Substitutions in an antibody Fv directed at a helix-turn-helix protein

A tyrosine, flanked in its helix by an arginine and a tryptophan, lies at the centre of the site examined here. The target is a helix-turn-helix domain-containing protein from Actinomycetes. All structures and binding outcomes were predicted by computer, and none was measured.

Target sequence: MTTNPSDTDDEFLNSTQCEQLTGTPESTWRYWASIGKGPASFKLGRRRVWRKSAILAWIAEQEQAAS

Starting Fv: VH: QVQLVQSGAEVKKPGSSVKVSCKASGGSINTDLLGWVRQAPGQGLEWVGSVVPTKDKTNYARKFQGRVTITADKSSNIAYMELTSLRFEDTAVYYCARLPEPKFRPGSELGPDDEEVWGQGTTVTVSS VL: QSALTQPPSASGSPGQSVTISCTGTYNDLEENNPVSWYQQHAGKVPKLMIFEDSKRPSGVPDRFSGSKSGNTASLTVSGLQAEDEADYYCSSWDFDLVILVFGGGTKLTVL

Computed backbone of the complex, before any changes:
């Protein structure tokens, strides 16, 4: 198994990249992670990252809850 | 408009416990973060801890770890902070505060539902 | 390990400008950690005056302004009025300890 995340249409984003993707401030992403809210994240080494697929799934859940 | 109304003043002896309530009205306690802040006489503001009611997740400042329990009862719309093994230095005004979730907003404006709200404070006096 | 240092007092005359500083112990504020400022009149609850370094909530006059440069945040009160006499606290979220850190407070006196 030698595929990287981009070959599976998945990417690991840091908080700045999450802002670039969604418009939500990068400090908000760090805040959510600190309190256990928002899209799922994890530590990759010392850096916190979000899977792009987790962000999109979380957005879909927000859309579903609003209906 | 959300309002936070706290329980009345308490006088306690060293070694006892106090439980302060914080009731939300005009909105749900089911918010991002409900925090507790204290202020000893003539001193500054000090964070005690928080609960995320939607997750039942708590975080306590290191100083209070092991002596504080923060809970939220979503059905009654009341949060509680219990502090045990009281000491003289625990004499303070204790505030609850609803800290709204930082949300995506054009222009970085706070709307009415994003307002930070503080309770009126509860004076806890620890004396012999 | 997070701490925010403020001068214990500041003063100015009506109509003047006063700036209150807030400095992190390490490079805490320089790492894009948003700073808020609270005003507290004697016997009253704290009121949020500035959030995200420089933004004002609705109803806060524009003579209250905030800024941040390097590891130091500043609150400037221009056109000083008697009612501005209060304690002022900076704060910042500690994302690792999951707590809100307050500065020690600055007592602003209007002469």
């Amino acid at each position: 198994m030698t595929t990287n995340p981009s070959d599976t249409d998945d990417e690991f984003l840091n908080s700045t990249q999450c802002e670039q993707l969604t418009g939500t401030p990068e400090s908000t992403w760090r805040y959510w992670a600190s309190i256990g809210k928002g899209p799922a994240s994890f530590k990759l080494g010392r850096r916190r990252v979000w899977r792009k697929s987790a962000i999109l799934a979380w957005i879909a859940e927000q859309e579903q809850a609003a209906s | 408009q959300v309002q936070l109304v706290q329980s009345g003043a308490e006088v306690k002896k060293p070694g006892s416990s106090v439980k302060v309530s914080c009731k939300a009205s005009g909105g749900s306690i089911n918010t991002d973060l409900l925090g507790w802040v204290r202020q000893a006489p003539g001193q500054g503001l000090e964070w005690v801890g928080s609960v995320v009611p939607t997750k039942d997740k708590t975080n306590y400042a290191r100083k209070f770890q092991g002596r504080v329990t923060i809970t939220a009862d979503k059905s009654s719309n009341i949060a509680y902070m219990e502090l045990t093994s009281l000491r003289f230095e625990d004499t303070a005004v204790y505030y609850c505060a609803r800290l709204p979730e930082p949300k995506f907003r054009p222009g970085s404006e706070l709307g009415p539902d994003d307002e930070e709200v503080w309770g009126q404070g509860t004076t806890v006096t620890v004396s012999s | 390990q997070s701490a925010l240092t403020q001068p214990p007092s500041a003063s100015g005359s009506p109509g003047q400008s006063v700036t209150i500083s807030c400095t992190g112990t390490y490079n805490d504020l320089e790492e894009n950690n948003p700073v808020s400022w609270y005003q507290q009149h004697a016997g009253k609850v704290p009121k949020l005056m500035i959030f995200e370094d420089s933004k004002r909530p609705s109803g806060v006059p524009d003579r209250f302004s905030g800024s941040k440069s390097g590891n130091t945040a500043s609150l400037t009160v221009s056109g000083l009025q008697a009612e501005d006499e209060a304690d002022y606290y900076c704060s910042s979220w500690d994302f690792d300890l999951v707590i809100l850190v307050f500065g020690g407070g600055t007592k602003l006196t209007v002469l």

Antibody residues are prefixed HC (heavy chain) or LC (light chain) and numbered sequentially along each chain; unprefixed residues belong to the target. Each trial was compared with the parent, the best design up to that point.

Trial 1. HC K55Y replaced a CDR-H2 lysine that lay against K37. Following this substitution, predicted binding was reduced. No reliable pose emerged, but a rigid ring may fit this spot less well than a flexible chain.

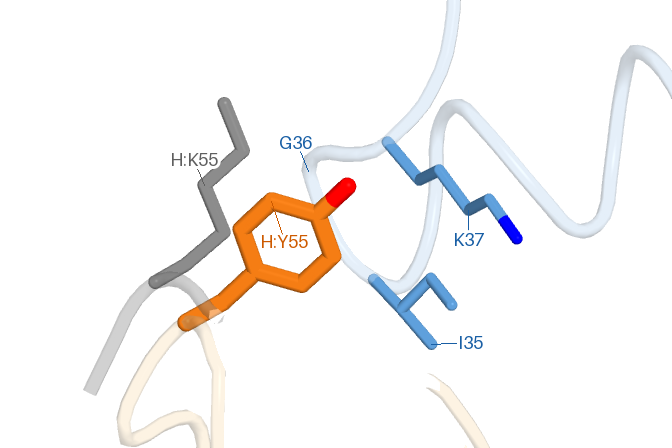
HC K55Y near I35, G36 and K37, with the old side chain gray, the new one orange and target residues blue. Here and below, any dashes link polar atoms that lie close in one sampled model; the description keeps to bonds found in a majority of the models.

Trial 2. LC P34F/W93R changed a CDR-L1 proline resting on S27 and a CDR-L3 tryptophan that packed against Y31 and hydrogen-bonded to S34. With this pair, the Fv was expected to bind far less tightly. Its placement was uncertain. Lost aromatic packing or crowding at S27 could each be responsible.

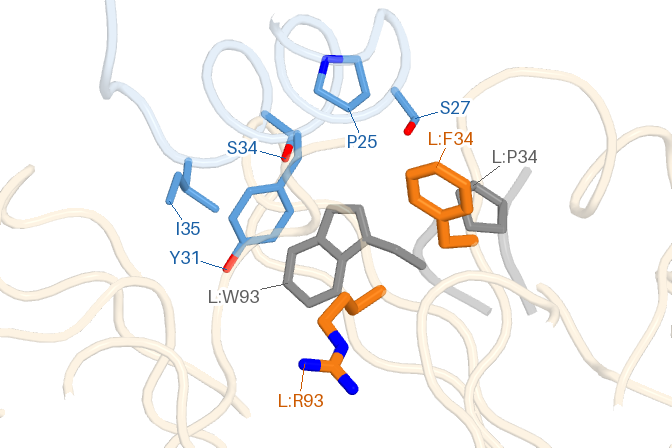
LC P34F/W93R overlaid on the parent pose, with P25, S27, Y31, S34 and I35.

Trial 3. LC V98L lengthened a CDR-L3 side chain in contact with S34. The predicted effect on binding was strongly unfavorable, and no dependable pose was found. Leucine is similarly hydrophobic, so the difficulty was probably its longer reach or different branching.

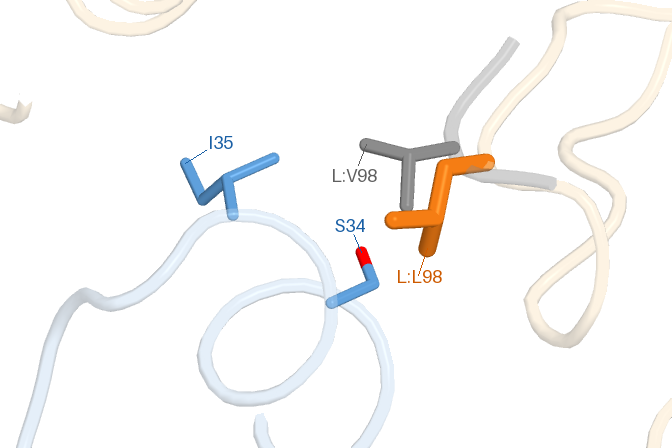
LC V98L beside S34 and I35.

Trial 4. LC F95I removed a CDR-L3 ring that packed against R30 and Y31. Following the change, modelled binding fell sharply, and the Fv had no well-defined position. A branched aliphatic group presumably could not reproduce the flat face that phenylalanine offered to the arginine and tyrosine.

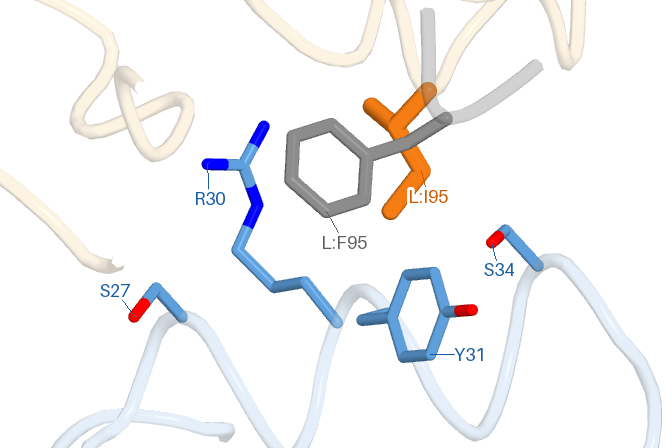
LC F95I with S27, R30, Y31 and S34.

Trial 5. HC K57F/F104Q altered a CDR-H2 lysine lying on I35 and a CDR-H3 phenylalanine that grazed T22 and T24. With both substitutions, the Fv was expected to bind much less tightly. No trustworthy contacts could be assigned, and the loss could not be traced to either position.

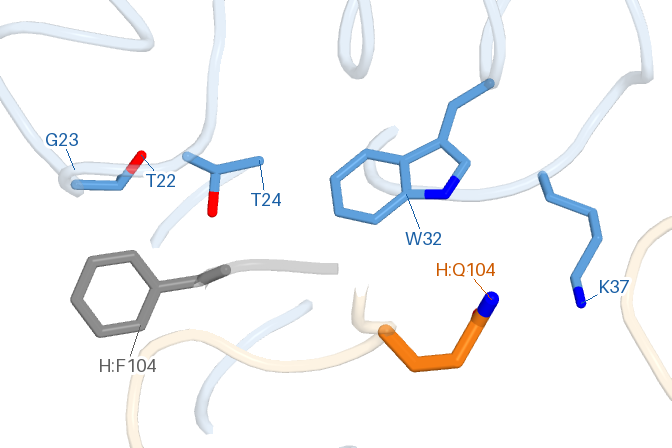
HC F104Q overlaid on the parent pose, with T22, G23, T24, W32 and K37.

Trial 6. HC T54I/E101K changed a CDR-H2 threonine that brushed K37 and a CDR-H3 glutamate that formed a salt bridge with K37 while packing against and hydrogen-bonding to W32. The computed effect on binding was unfavorable, and the pose was unresolved. Placing a positive charge near K37 was a plausible cause, although the isoleucine may have contributed.

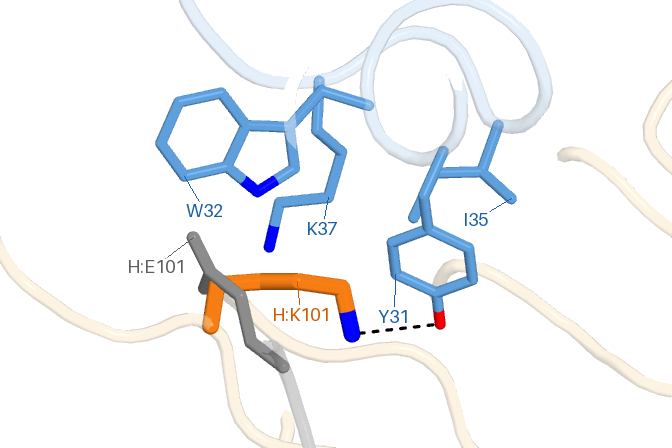
HC E101K with Y31, W32, I35 and K37.

Trial 7. HC F104P replaced, on its own, the phenylalanine in marginal contact with T22 and T24. Following this substitution, predicted binding was enhanced. The proline packed against W32 and, by restricting the backbone, may have held CDR-H3 in a suitable shape. The variant became the parent.

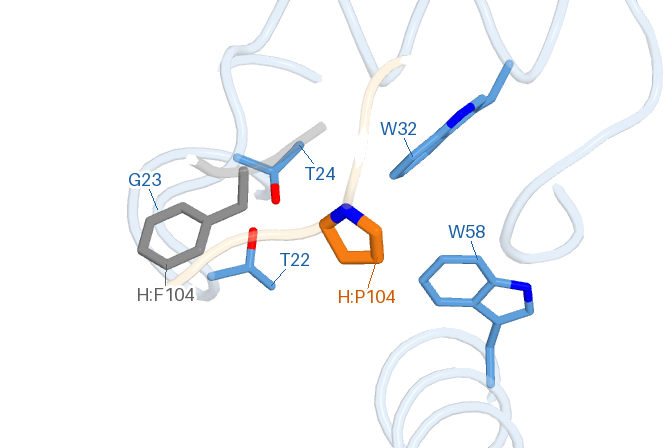
HC F104P with T22, G23, T24, W32 and W58.

Trial 8. LC F95E put an acid in place of the ring lying on R30 and Y31. With glutamate there, the Fv was expected to bind far more weakly. No credible pose resulted. Any attraction to R30 apparently failed to compensate for the lost aromatic surface.

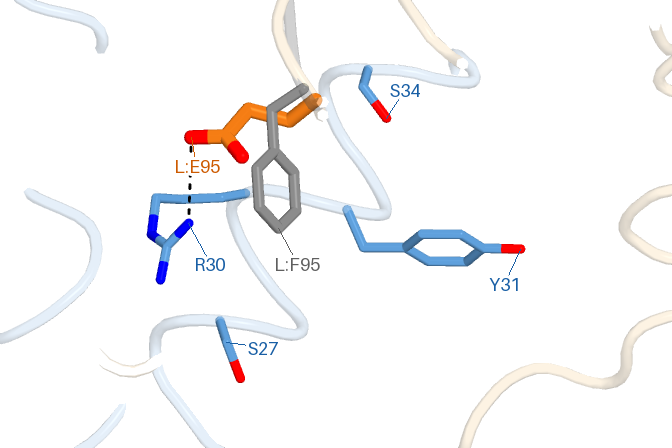
LC F95E with S27, R30, Y31 and S34.

Trial 9. HC K55R with LC F95W enlarged both a lysine, by then only skimming G36 and K37, and the ring against R30 and Y31. The predicted effect on binding was highly unfavorable, and the complex could not be modelled reliably. The indole may have been too bulky, but its effect was not separated from that of the arginine.

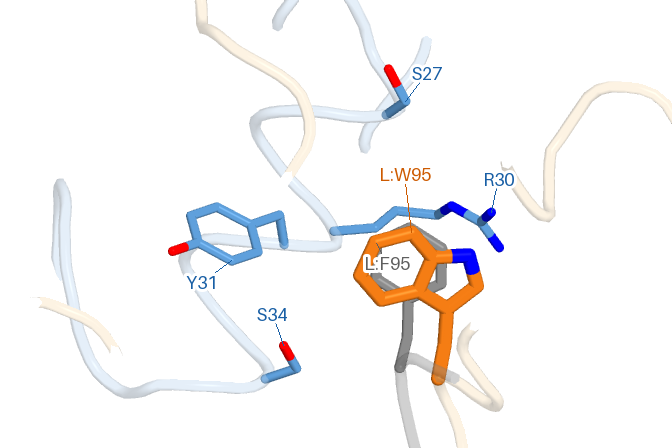
LC F95W with S27, R30, Y31 and S34.

Trial 10. LC F95Y added a hydroxyl to the same ring against R30 and Y31. Following this addition, modelled binding was strengthened. Tyrosine kept both packing contacts, consistent with a preference for a six-membered aromatic ring, though no new contact accounted for the gain. The substitution was carried forward.

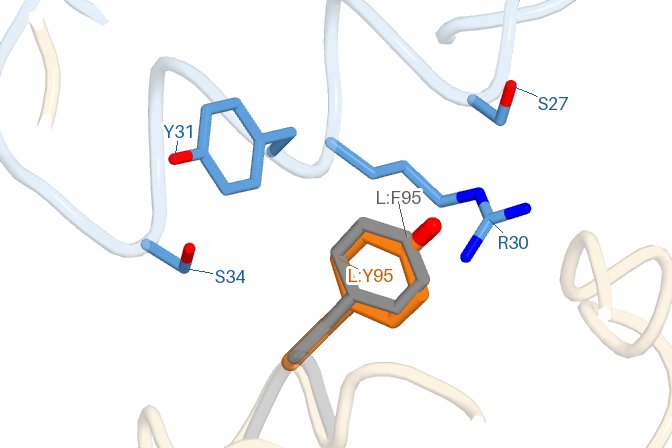
LC F95Y with S27, R30, Y31 and S34.

Trial 11. HC G107S with LC E31Y changed residues in CDR-H3 and CDR-L1, neither of which touched the target consistently. With the pair, the Fv was expected to bind more tightly. LC Y31 hydrogen-bonded to S15 and packed against E26 and R30, while HC S107 made no stable contact. HC V52 lost its contact with K37, and LC N32 its backbone hydrogen bond to R30. The tyrosine's added surface was the likelier source of the gain, but it was not tested alone. Both substitutions entered the parent.

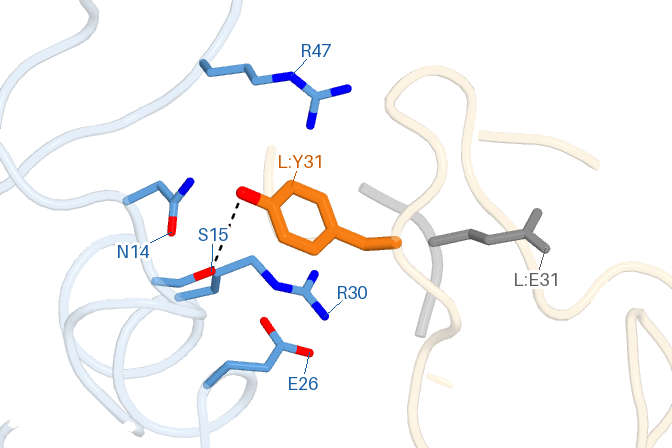
LC E31Y with N14, S15, E26, R30 and R47.

Trial 12. HC L99F enlarged a CDR-H3 residue that had no persistent target contact. The computed effect on binding was unfavorable. The phenylalanine likewise stayed clear of the target, and HC V52 regained K37. These contacts did not explain the decline, which may have reflected disturbed packing within the Fv.

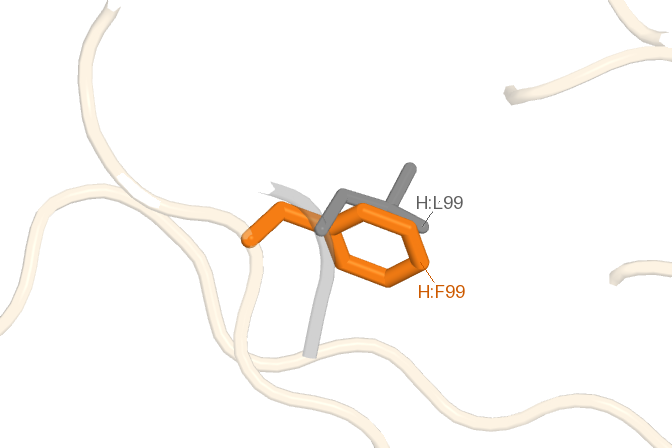
HC L99F, with no target residue near enough to be drawn.

Trial 13. HC E101Y/P104F replaced the glutamate hydrogen-bonded to W32 and the proline whose backbone by then hydrogen-bonded to T24. Following these substitutions, predicted binding was reduced. HC Y101 lay against I35 and K37, and HC F104 against T22, W32, W58 and I59. The broader packing seemingly did not offset the lost hydrogen bonds and proline rigidity, although the two changes were not separated.

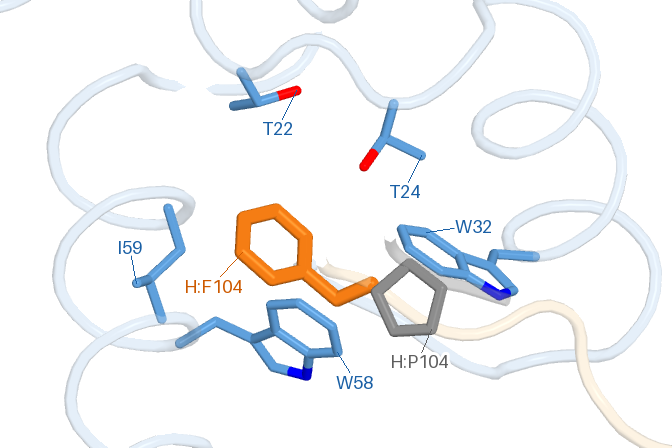
HC P104F with T22, T24, W32, W58 and I59.

Trial 14. LC N33D placed a charge on a CDR-L1 residue hydrogen-bonded to R30. With aspartate, the Fv was expected to bind less tightly. A salt bridge to R30 nevertheless formed, and HC V52 again reached K37. The cost of stripping water from the carboxylate may have exceeded the benefit of the ion pair.

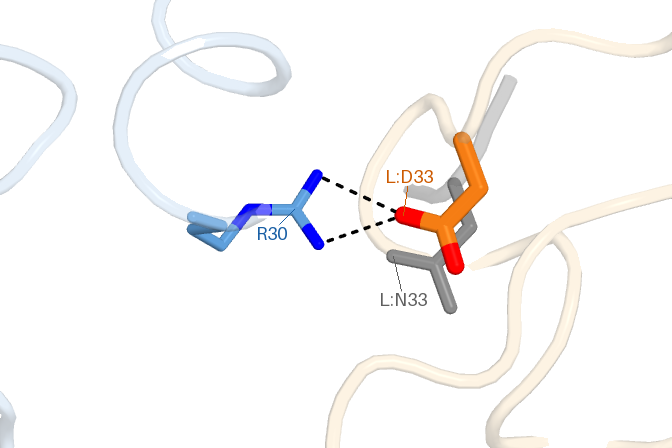
LC N33D beside R30.

Trial 15. HC D32F with LC Y95E replaced the CDR-H1 aspartate salt-bridged to K37 and the tyrosine on R30 and Y31. The predicted effect on binding was severely unfavorable, and no convincing pose remained. Glutamate at LC 95 had already been poorly tolerated in trial 8, so the separate cost of losing the salt bridge was unknown.

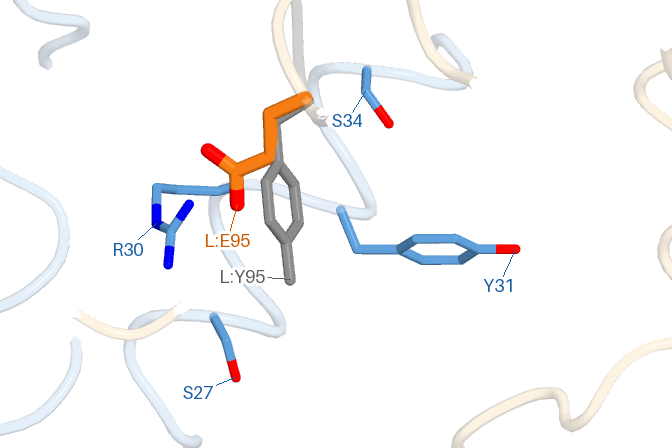
LC Y95E overlaid on the parent pose, with S27, R30, Y31 and S34.

Trial 16. HC L33S shortened a CDR-H1 leucine that only lightly touched Y31 and I35. Following this substitution, modelled binding was greatly reduced, and the pose was indeterminate. Such slight contacts hardly explained the loss; the leucine may have supported the neighbouring loops.

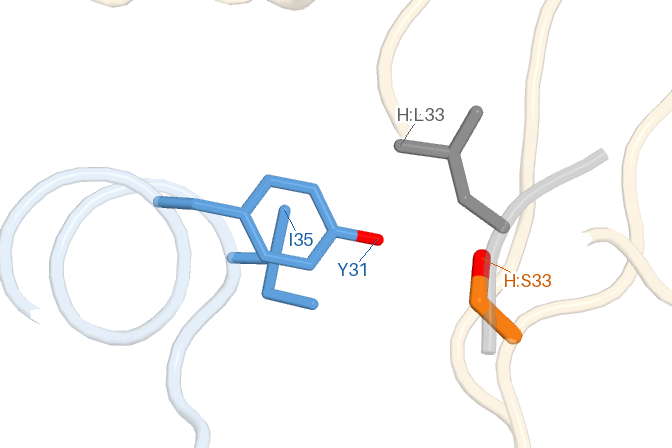
HC L33S with Y31 and I35.

The best design overall came from trial 11 and carried HC F104P/G107S and LC E31Y/F95Y. It was predicted to bind far better than the starting Fv, with moderate confidence in the modelled interface.

Final Fv: VH: QVQLVQSGAEVKKPGSSVKVSCKASGGSINTDLLGWVRQAPGQGLEWVGSVVPTKDKTNYARKFQGRVTITADKSSNIAYMELTSLRFEDTAVYYCARLPEPKPRPSSELGPDDEEVWGQGTTVTVSS VL: QSALTQPPSASGSPGQSVTISCTGTYNDLEYNNPVSWYQQHAGKVPKLMIFEDSKRPSGVPDRFSGSKSGNTASLTVSGLQAEDEADYYCSSWDYDLVILVFGGGTKLTVL

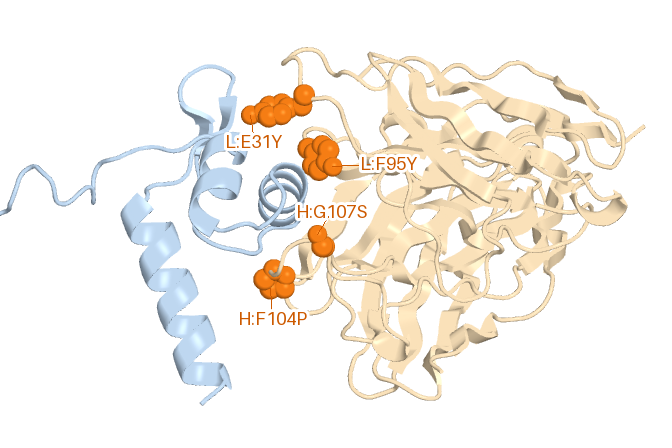
The final complex, with the target pale blue, the Fv pale orange and side chains differing from the start as orange spheres.

For this target, the predictions favored aromatic cover of the helix bearing R30 and Y31: tyrosine at LC 95 against both, tryptophan at LC 93 against Y31 and S34, and probably tyrosine at LC 31 reaching S15, E26 and R30. They also favored a neutral amide at LC 33 for R30, a compact valine at LC 98 against S34, proline at HC 104 near T24 and W32, leucines at HC 33 and HC 99, and lysine at HC 55. The best design kept acids at HC 32 for K37 and HC 101 for W32, though these were changed only in pairs. Its interface also included HC V52 and HC K57 on I35, HC P102 on T28 and Y31, LC P34 on S27, LC L29 at R46 and R47, and a salt bridge from LC D96 to K43. The predictions argued against acids at LC 33 or LC 95 despite the nearby arginine, against losing the ring at LC 95, and against added bulk at LC 98, HC 55 or HC 99.